Designing a helical minibinder against a Bacillales dehydrogenase

The site on this Bacillales dehydrogenase poses a mixed chemical problem. Its strands expose aromatic and aliphatic side chains, which need a nonpolar cover, while nearby charged groups and loop backbones need polar partners or water. The binding changes described here were computed from predicted structures, and nothing was measured.

Target sequence: MSQLYRITRAFQENGESEASGISLEECKAYFASKPDFTYTTVFTVKGQTTMSIEGEFFMWSFGEAQIPFRHFQGDIYVSGTNKAVIPIMMEVAGDLRADVAEA

Starting binder, 75 residues: DKEEERREFRRLFLFILESFESLRKQGIPLDDEEDEALEIFKRFKNSGELSEDEVQMALFYLLLIYSELQEELNQ

Computed backbone of the complex, before any changes:
Amino acid sequence: MSQLYRITRAFQENGESEASGISLEECKAYFASKPDFTYTTVFTVKGQTTMSIEGEFFMWSFGEAQIPFRHFQGDIYVSGTNKAVIPIMMEVAGDLRADVAEA
Amino acid sequence: DKEEERREFRRLFLFILESFESLRKQGIPLDDEEDEALEIFKRFKNSGELSEDEVQMALFYLLLIYSELQEELNQ
């Protein structure tokens, strides 16, 4: 697997804030405005065994592919395996006033 | 009960790790990062040191790797 990335506010200067990341509500509102993202609470992979996990996922549709952006504890996690995700990942980070870092 | 939830998360974690080992034994090569991650997660499965939050992220990471390995099998 290529690098796992996170979209995070953790590196921003701490002037007055109690550390807070990207809230789930902010994340839901943001992705609701994005036509290529679909919210789901279950990520499923079909294979020799079908496996699912629960969580907060914003699935990016790119052609026939679905790439999860997972919100967890104030960060958004994204796999960089499909390099087509890099531009949208950078766009999301900018729109949320966040940074992209190695997870 | 928090202890029961931890046991259920550990069972799922071990199940995913065993699924990886099965795919690896079928001859799918892992890259160096995947091997490192798998070895780290194996060390944690028996420790009892992972919090529920760490298990949740480990499961996501492992499921992403599983998806890539499944695609390689189907090639």

The binder presented mainly its third helix. There, F60, L63 and L64 lay against a hydrophobic patch around target F43, flanked by D53 and Q56 near target F72 and by Q70 near the target's G47–Q48 loop.

1. E18->S/L59->A was predicted to strengthen binding and became the best design so far. Position 18, in the first helix, had no steady contact either way. In the third helix, alanine gave up most of L59's packing on target I53, while binder L12 gained contact with target M51. The smaller side chain may have let the helices settle differently, although neither mutation was tried alone.

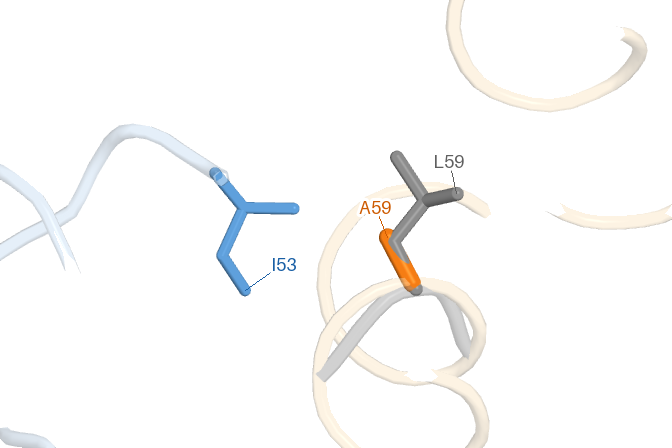
L59->A beside target I53, with the old side chain gray, the new one orange and target residues blue. These views use one predicted model apiece and draw its polar contacts as dashes; the text counts only contacts that most of the models share.

2. D53->R/Q70->N was expected to hurt badly and was dropped. Binder D53 had touched target F72 and hydrogen-bonded to Q73, while binder Q70 had reached the backbone of target Q48. The variant could not be placed reliably, perhaps because reversing one charge and shortening one amide disturbed both ends of the contact helix.

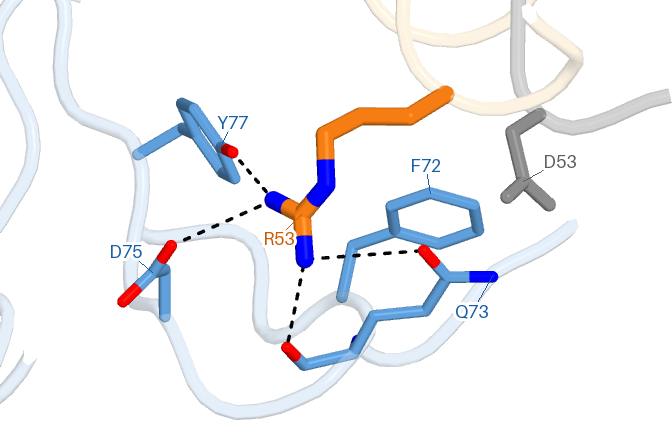
D53->R near target F72, Q73, D75 and Y77.

3. Q56->P/Y61->K/L63->A/L73->K scored about level with the best design so far and was not kept. Proline preserved the backbone hydrogen bond to target R70 and the packing on F72, and K61 still lay against target M1 and L4. A63 retained target F43 and M51 but lost V45, S52 and I53, while position 73 remained marginal. Losing so much nonpolar contact carried no net predicted cost, which the contacts do not explain.

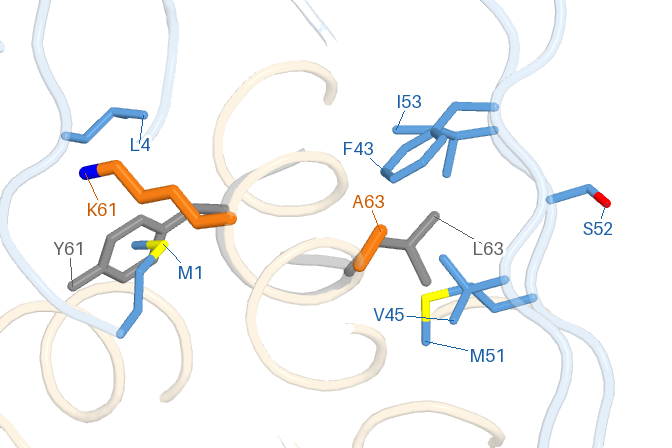
L63->A and Y61->K with target M1, L4, F43, V45, M51 and I53.

4. P29->D/Y61->E was predicted to bind far better, and both mutations were carried forward. Position 29, in a binder loop, made no steady contact before or after. E61 touched target M1 and L4 as tyrosine had, and binder E36 gained a hydrogen bond to the M1 backbone. Added acidity may have suited the target's amino-terminal end, or the altered loop may have repositioned the second helix.

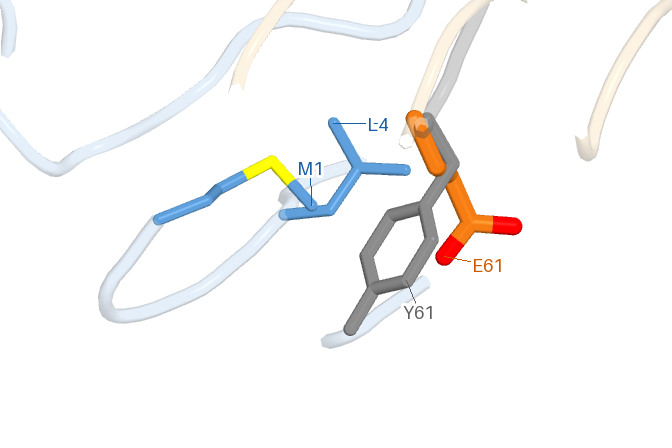
Y61->E beside target M1 and L4.

5. D53->R/V55->L was predicted to weaken binding and was set aside. Arginine stayed on target F72 but exchanged the hydrogen bond to Q73 for one to Y77. Binder position 55 had no lasting contact with either side chain, so the arginine was the likelier cause.

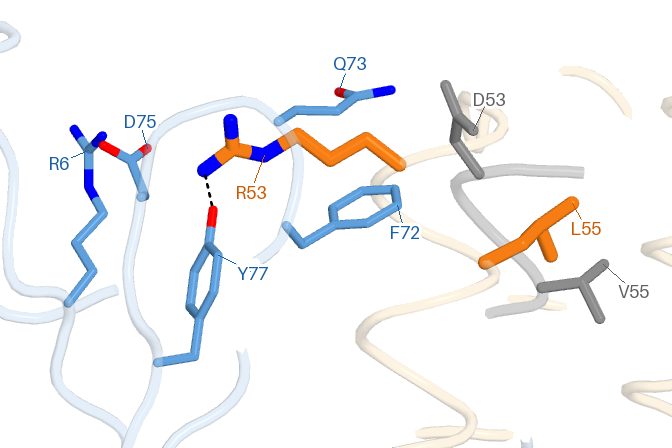
D53->R and V55->L with target R6, F72, Q73, D75 and Y77.

6. D53->R/Q56->E scored below the best design so far and was discarded. E56 kept glutamine's contacts and added a salt bridge with target R70, whereas R53 touched target F72 and Q73 without aspartate's hydrogen bond. The new charge pair apparently could not compensate, and may have contributed little once the cost of shedding water was paid.

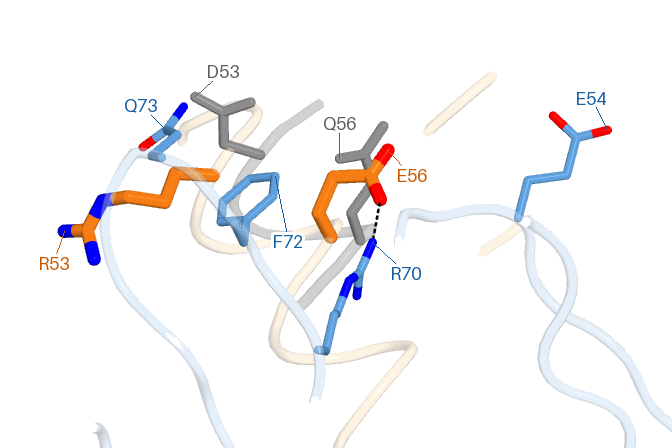
D53->R and Q56->E near target E54, R70, F72 and Q73.

7. Q56->M/E61->A was predicted to bind much worse and was not retained. Binder Q56 had met target R70 and F72, and E61 had met M1 and L4. Both sites became nonpolar, which may have suited these partly polar surroundings poorly, but no dependable binding mode emerged to show why.

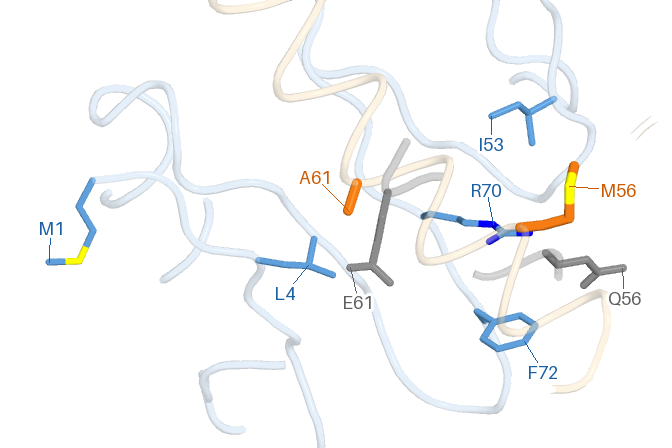
Q56->M and E61->A with target M1, L4, I53, R70 and F72.

8. S18->P/E36->K/Q56->K/L63->K was expected to hurt severely and was rejected. Its placement was uncertain, leaving several plausible causes. Lysines replaced the acid bonded to the target's M1 backbone, the glutamine beside positively charged target R70, and the leucine on the hydrophobic patch, where burying a charge would be costly. Proline could also have disrupted the first helix.

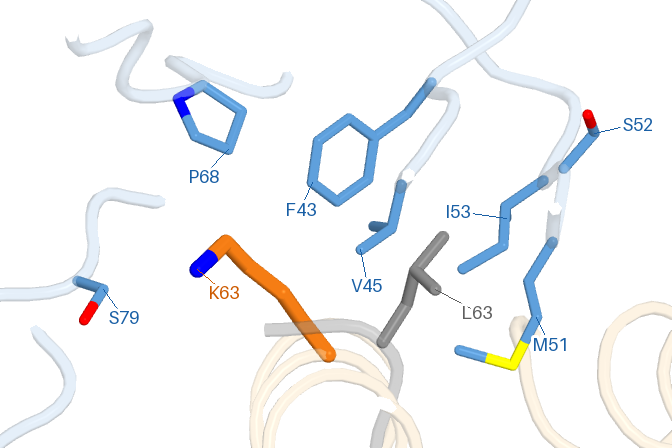
L63->K among target F43, V45, M51, S52 and I53.

9. S22->Q/L73->M was predicted to bind worse and went no further. Both binder residues had only grazed target Q48. The longer Q22 formed a hydrogen bond to it, while M73 made no steady contact. Here too, an added polar interaction did not ensure a better prediction.

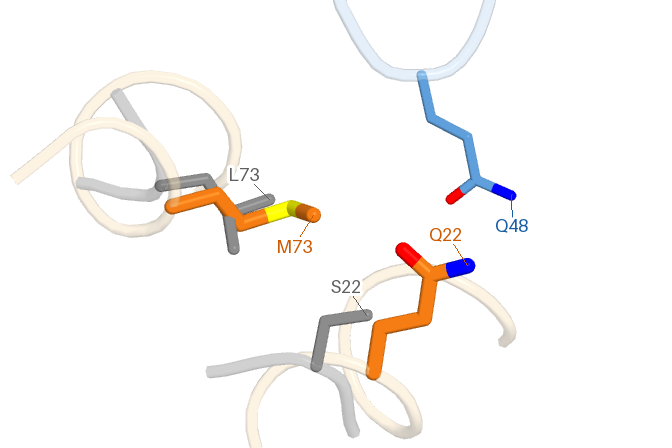
S22->Q and L73->M around target Q48.

10. E36->Q/E61->M scored far below the best design so far and was dropped. Q36 kept the hydrogen bond to the target's M1 backbone but lost its packing on that residue, and M61 still touched target M1 and L4. Since the contacts changed little, removing two negative charges was a plausible cause, though their shares could not be separated.

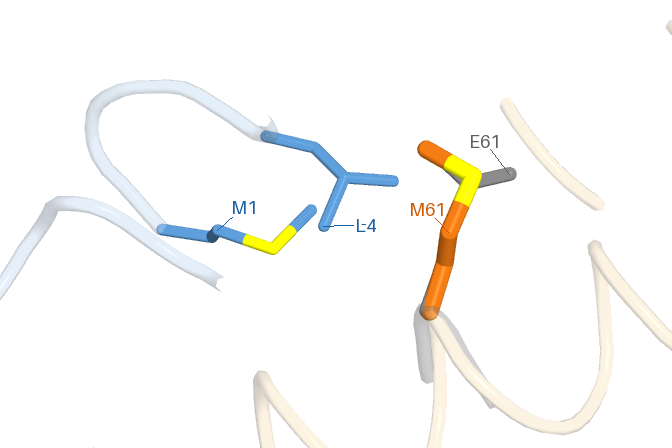
E61->M beside target M1 and L4.

11. F15->W/Q56->L was predicted to weaken binding sharply and was not kept. Binder F15 had rested on target T49 and M51, where tryptophan may have been too bulky, and leucine removed the amide near target R70. With no trustworthy model of the complex, both explanations remained tentative.

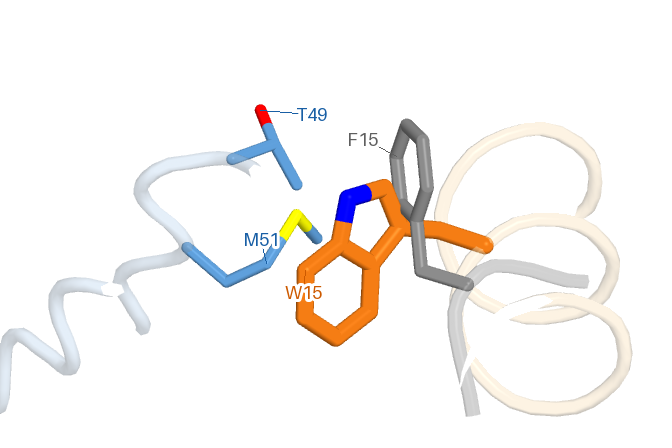
F15->W near target T49 and M51, with the variant laid onto the earlier design's pose.

12. D53->R/Q70->N, now tried in the design carrying D29 and E61, was expected to hurt greatly and was discarded. R53 formed a salt bridge with target D75 and a hydrogen bond to Y77, but lost Q73 and approached the like charge of target R6. N70 traded packing on target G47 for a hydrogen bond to the K46 backbone. Repulsion and the lost contacts may have outweighed the new bonds.

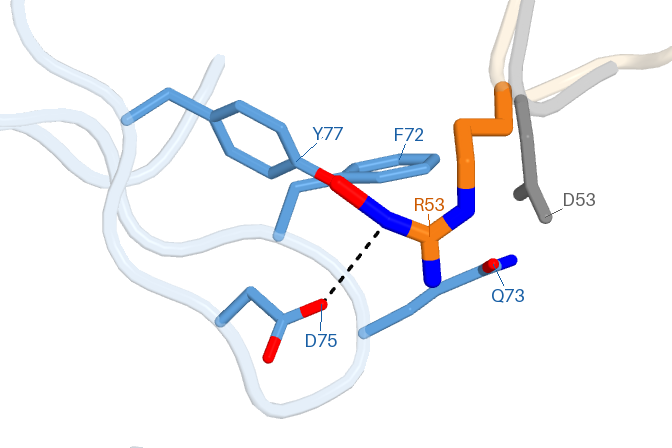
D53->R near target F72, Q73, D75 and Y77, with the old binder laid onto the new pose.

13. L63->M/L73->T scored below the best design so far, which stayed in place. Methionine touched the same target residues as leucine, but neighboring binder L64 lost target F43, and T73 lost a faint contact with target Q48. The flexible methionine may have fitted the patch less well, although the threonine could also have been responsible.

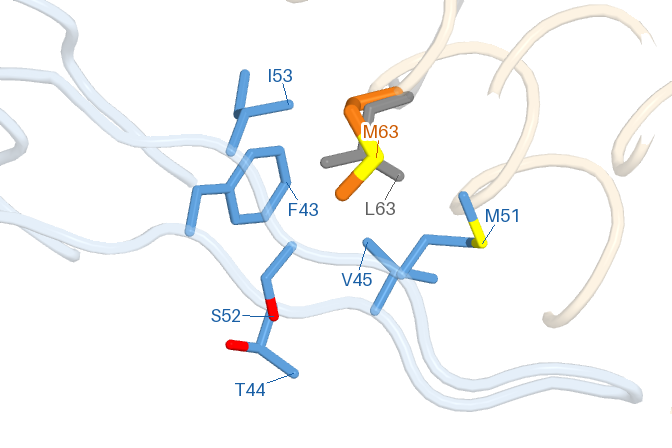
L63->M against target F43, V45, M51, S52 and I53.

14. E8->K/F15->P/V55->L/S67->M was expected to help and became the best design so far. Where E8 had made no steady contact, K8 formed a salt bridge with target E54. M67 extended serine's contact with target V45 to include F43, covering more nonpolar surface. P15 still touched target T49 and M51, L55 stayed off the interface, and binder L73 settled against target Q48. The lysine and methionine offered the clearest rationale, but neither was isolated.

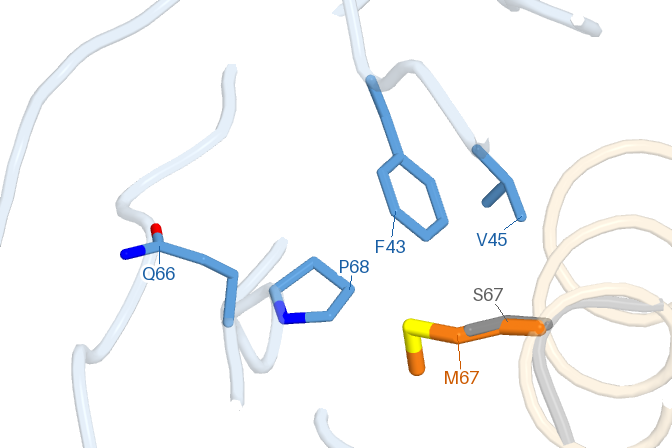
S67->M near target F43, V45, Q66 and P68.

15. Q56->I/Q70->S was predicted to bind far worse and was rejected. I56 lost the backbone hydrogen bond to target R70 and the packing on F72. S70, probably too short, no longer held target G47 or the Q48 backbone. Binder E36 also lost target M1, suggesting a wider shift that new first-helix contacts did not offset.

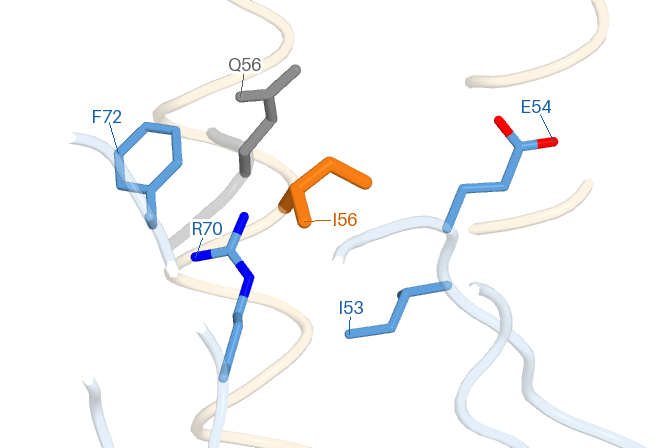
Q56->I near target I53, E54, R70 and F72.

16. S19->T/E33->S was predicted to weaken binding and was not kept. T19 preserved serine's hydrogen bond to target Q48, and position 33, in the second helix, still only brushed target M1. Binder Y66 gained contact with target G47 while L73 lost Q48. These small changes did not clearly explain the result.

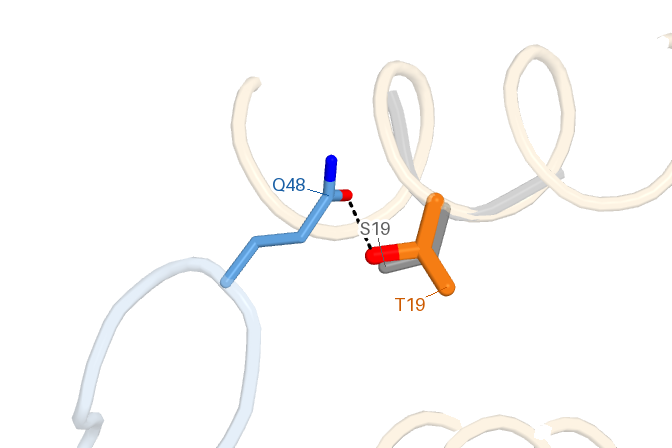
S19->T beside target Q48.

The best design overall was variant 14, which included the mutations from variants 1 and 4. It had a confidently modelled interface and was predicted to bind far better than the start.

Final sequence: DKEEERRKFRRLFLPILSSFESLRKQGIDLDDEEDEALEIFKRFKNSGELSEDELQMAAFELLLIYMELQEELNQ

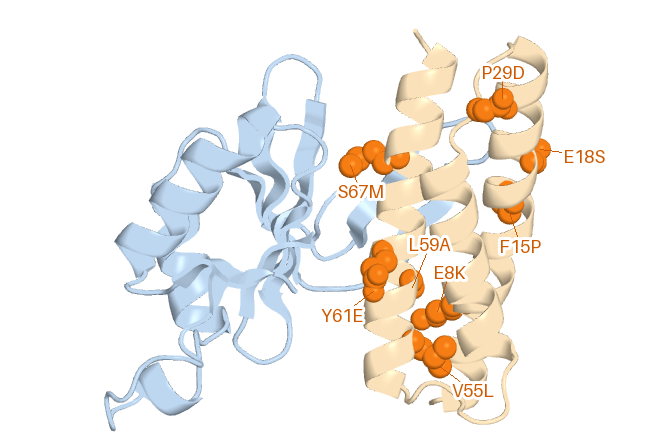
The final complex, with the target pale blue, the binder pale orange and side chains that differ from the start as orange spheres.

The predictions favored a nonpolar center, with binder F60, L63, L64, Y66 and M67 covering target F43, V45, M51 and I53, supported by L12 and I16 on M51. Alanine at binder position 63 was tolerated in one combination, whereas the variant with lysine there fared badly.

Around that center, they favored acids at binder positions 36 and 61 near target M1, lysine at 8 opposite target E54, aspartate at 53 beside target Q73, and glutamines at 56 and 70 to meet target R70 and the Q48 backbone. They disfavored variants with arginine at 53, a shorter side chain at 70, methionine, leucine or isoleucine at 56, or both acids near target M1 neutralized. Because mutations always came in groups, these preferences are inferences from combinations.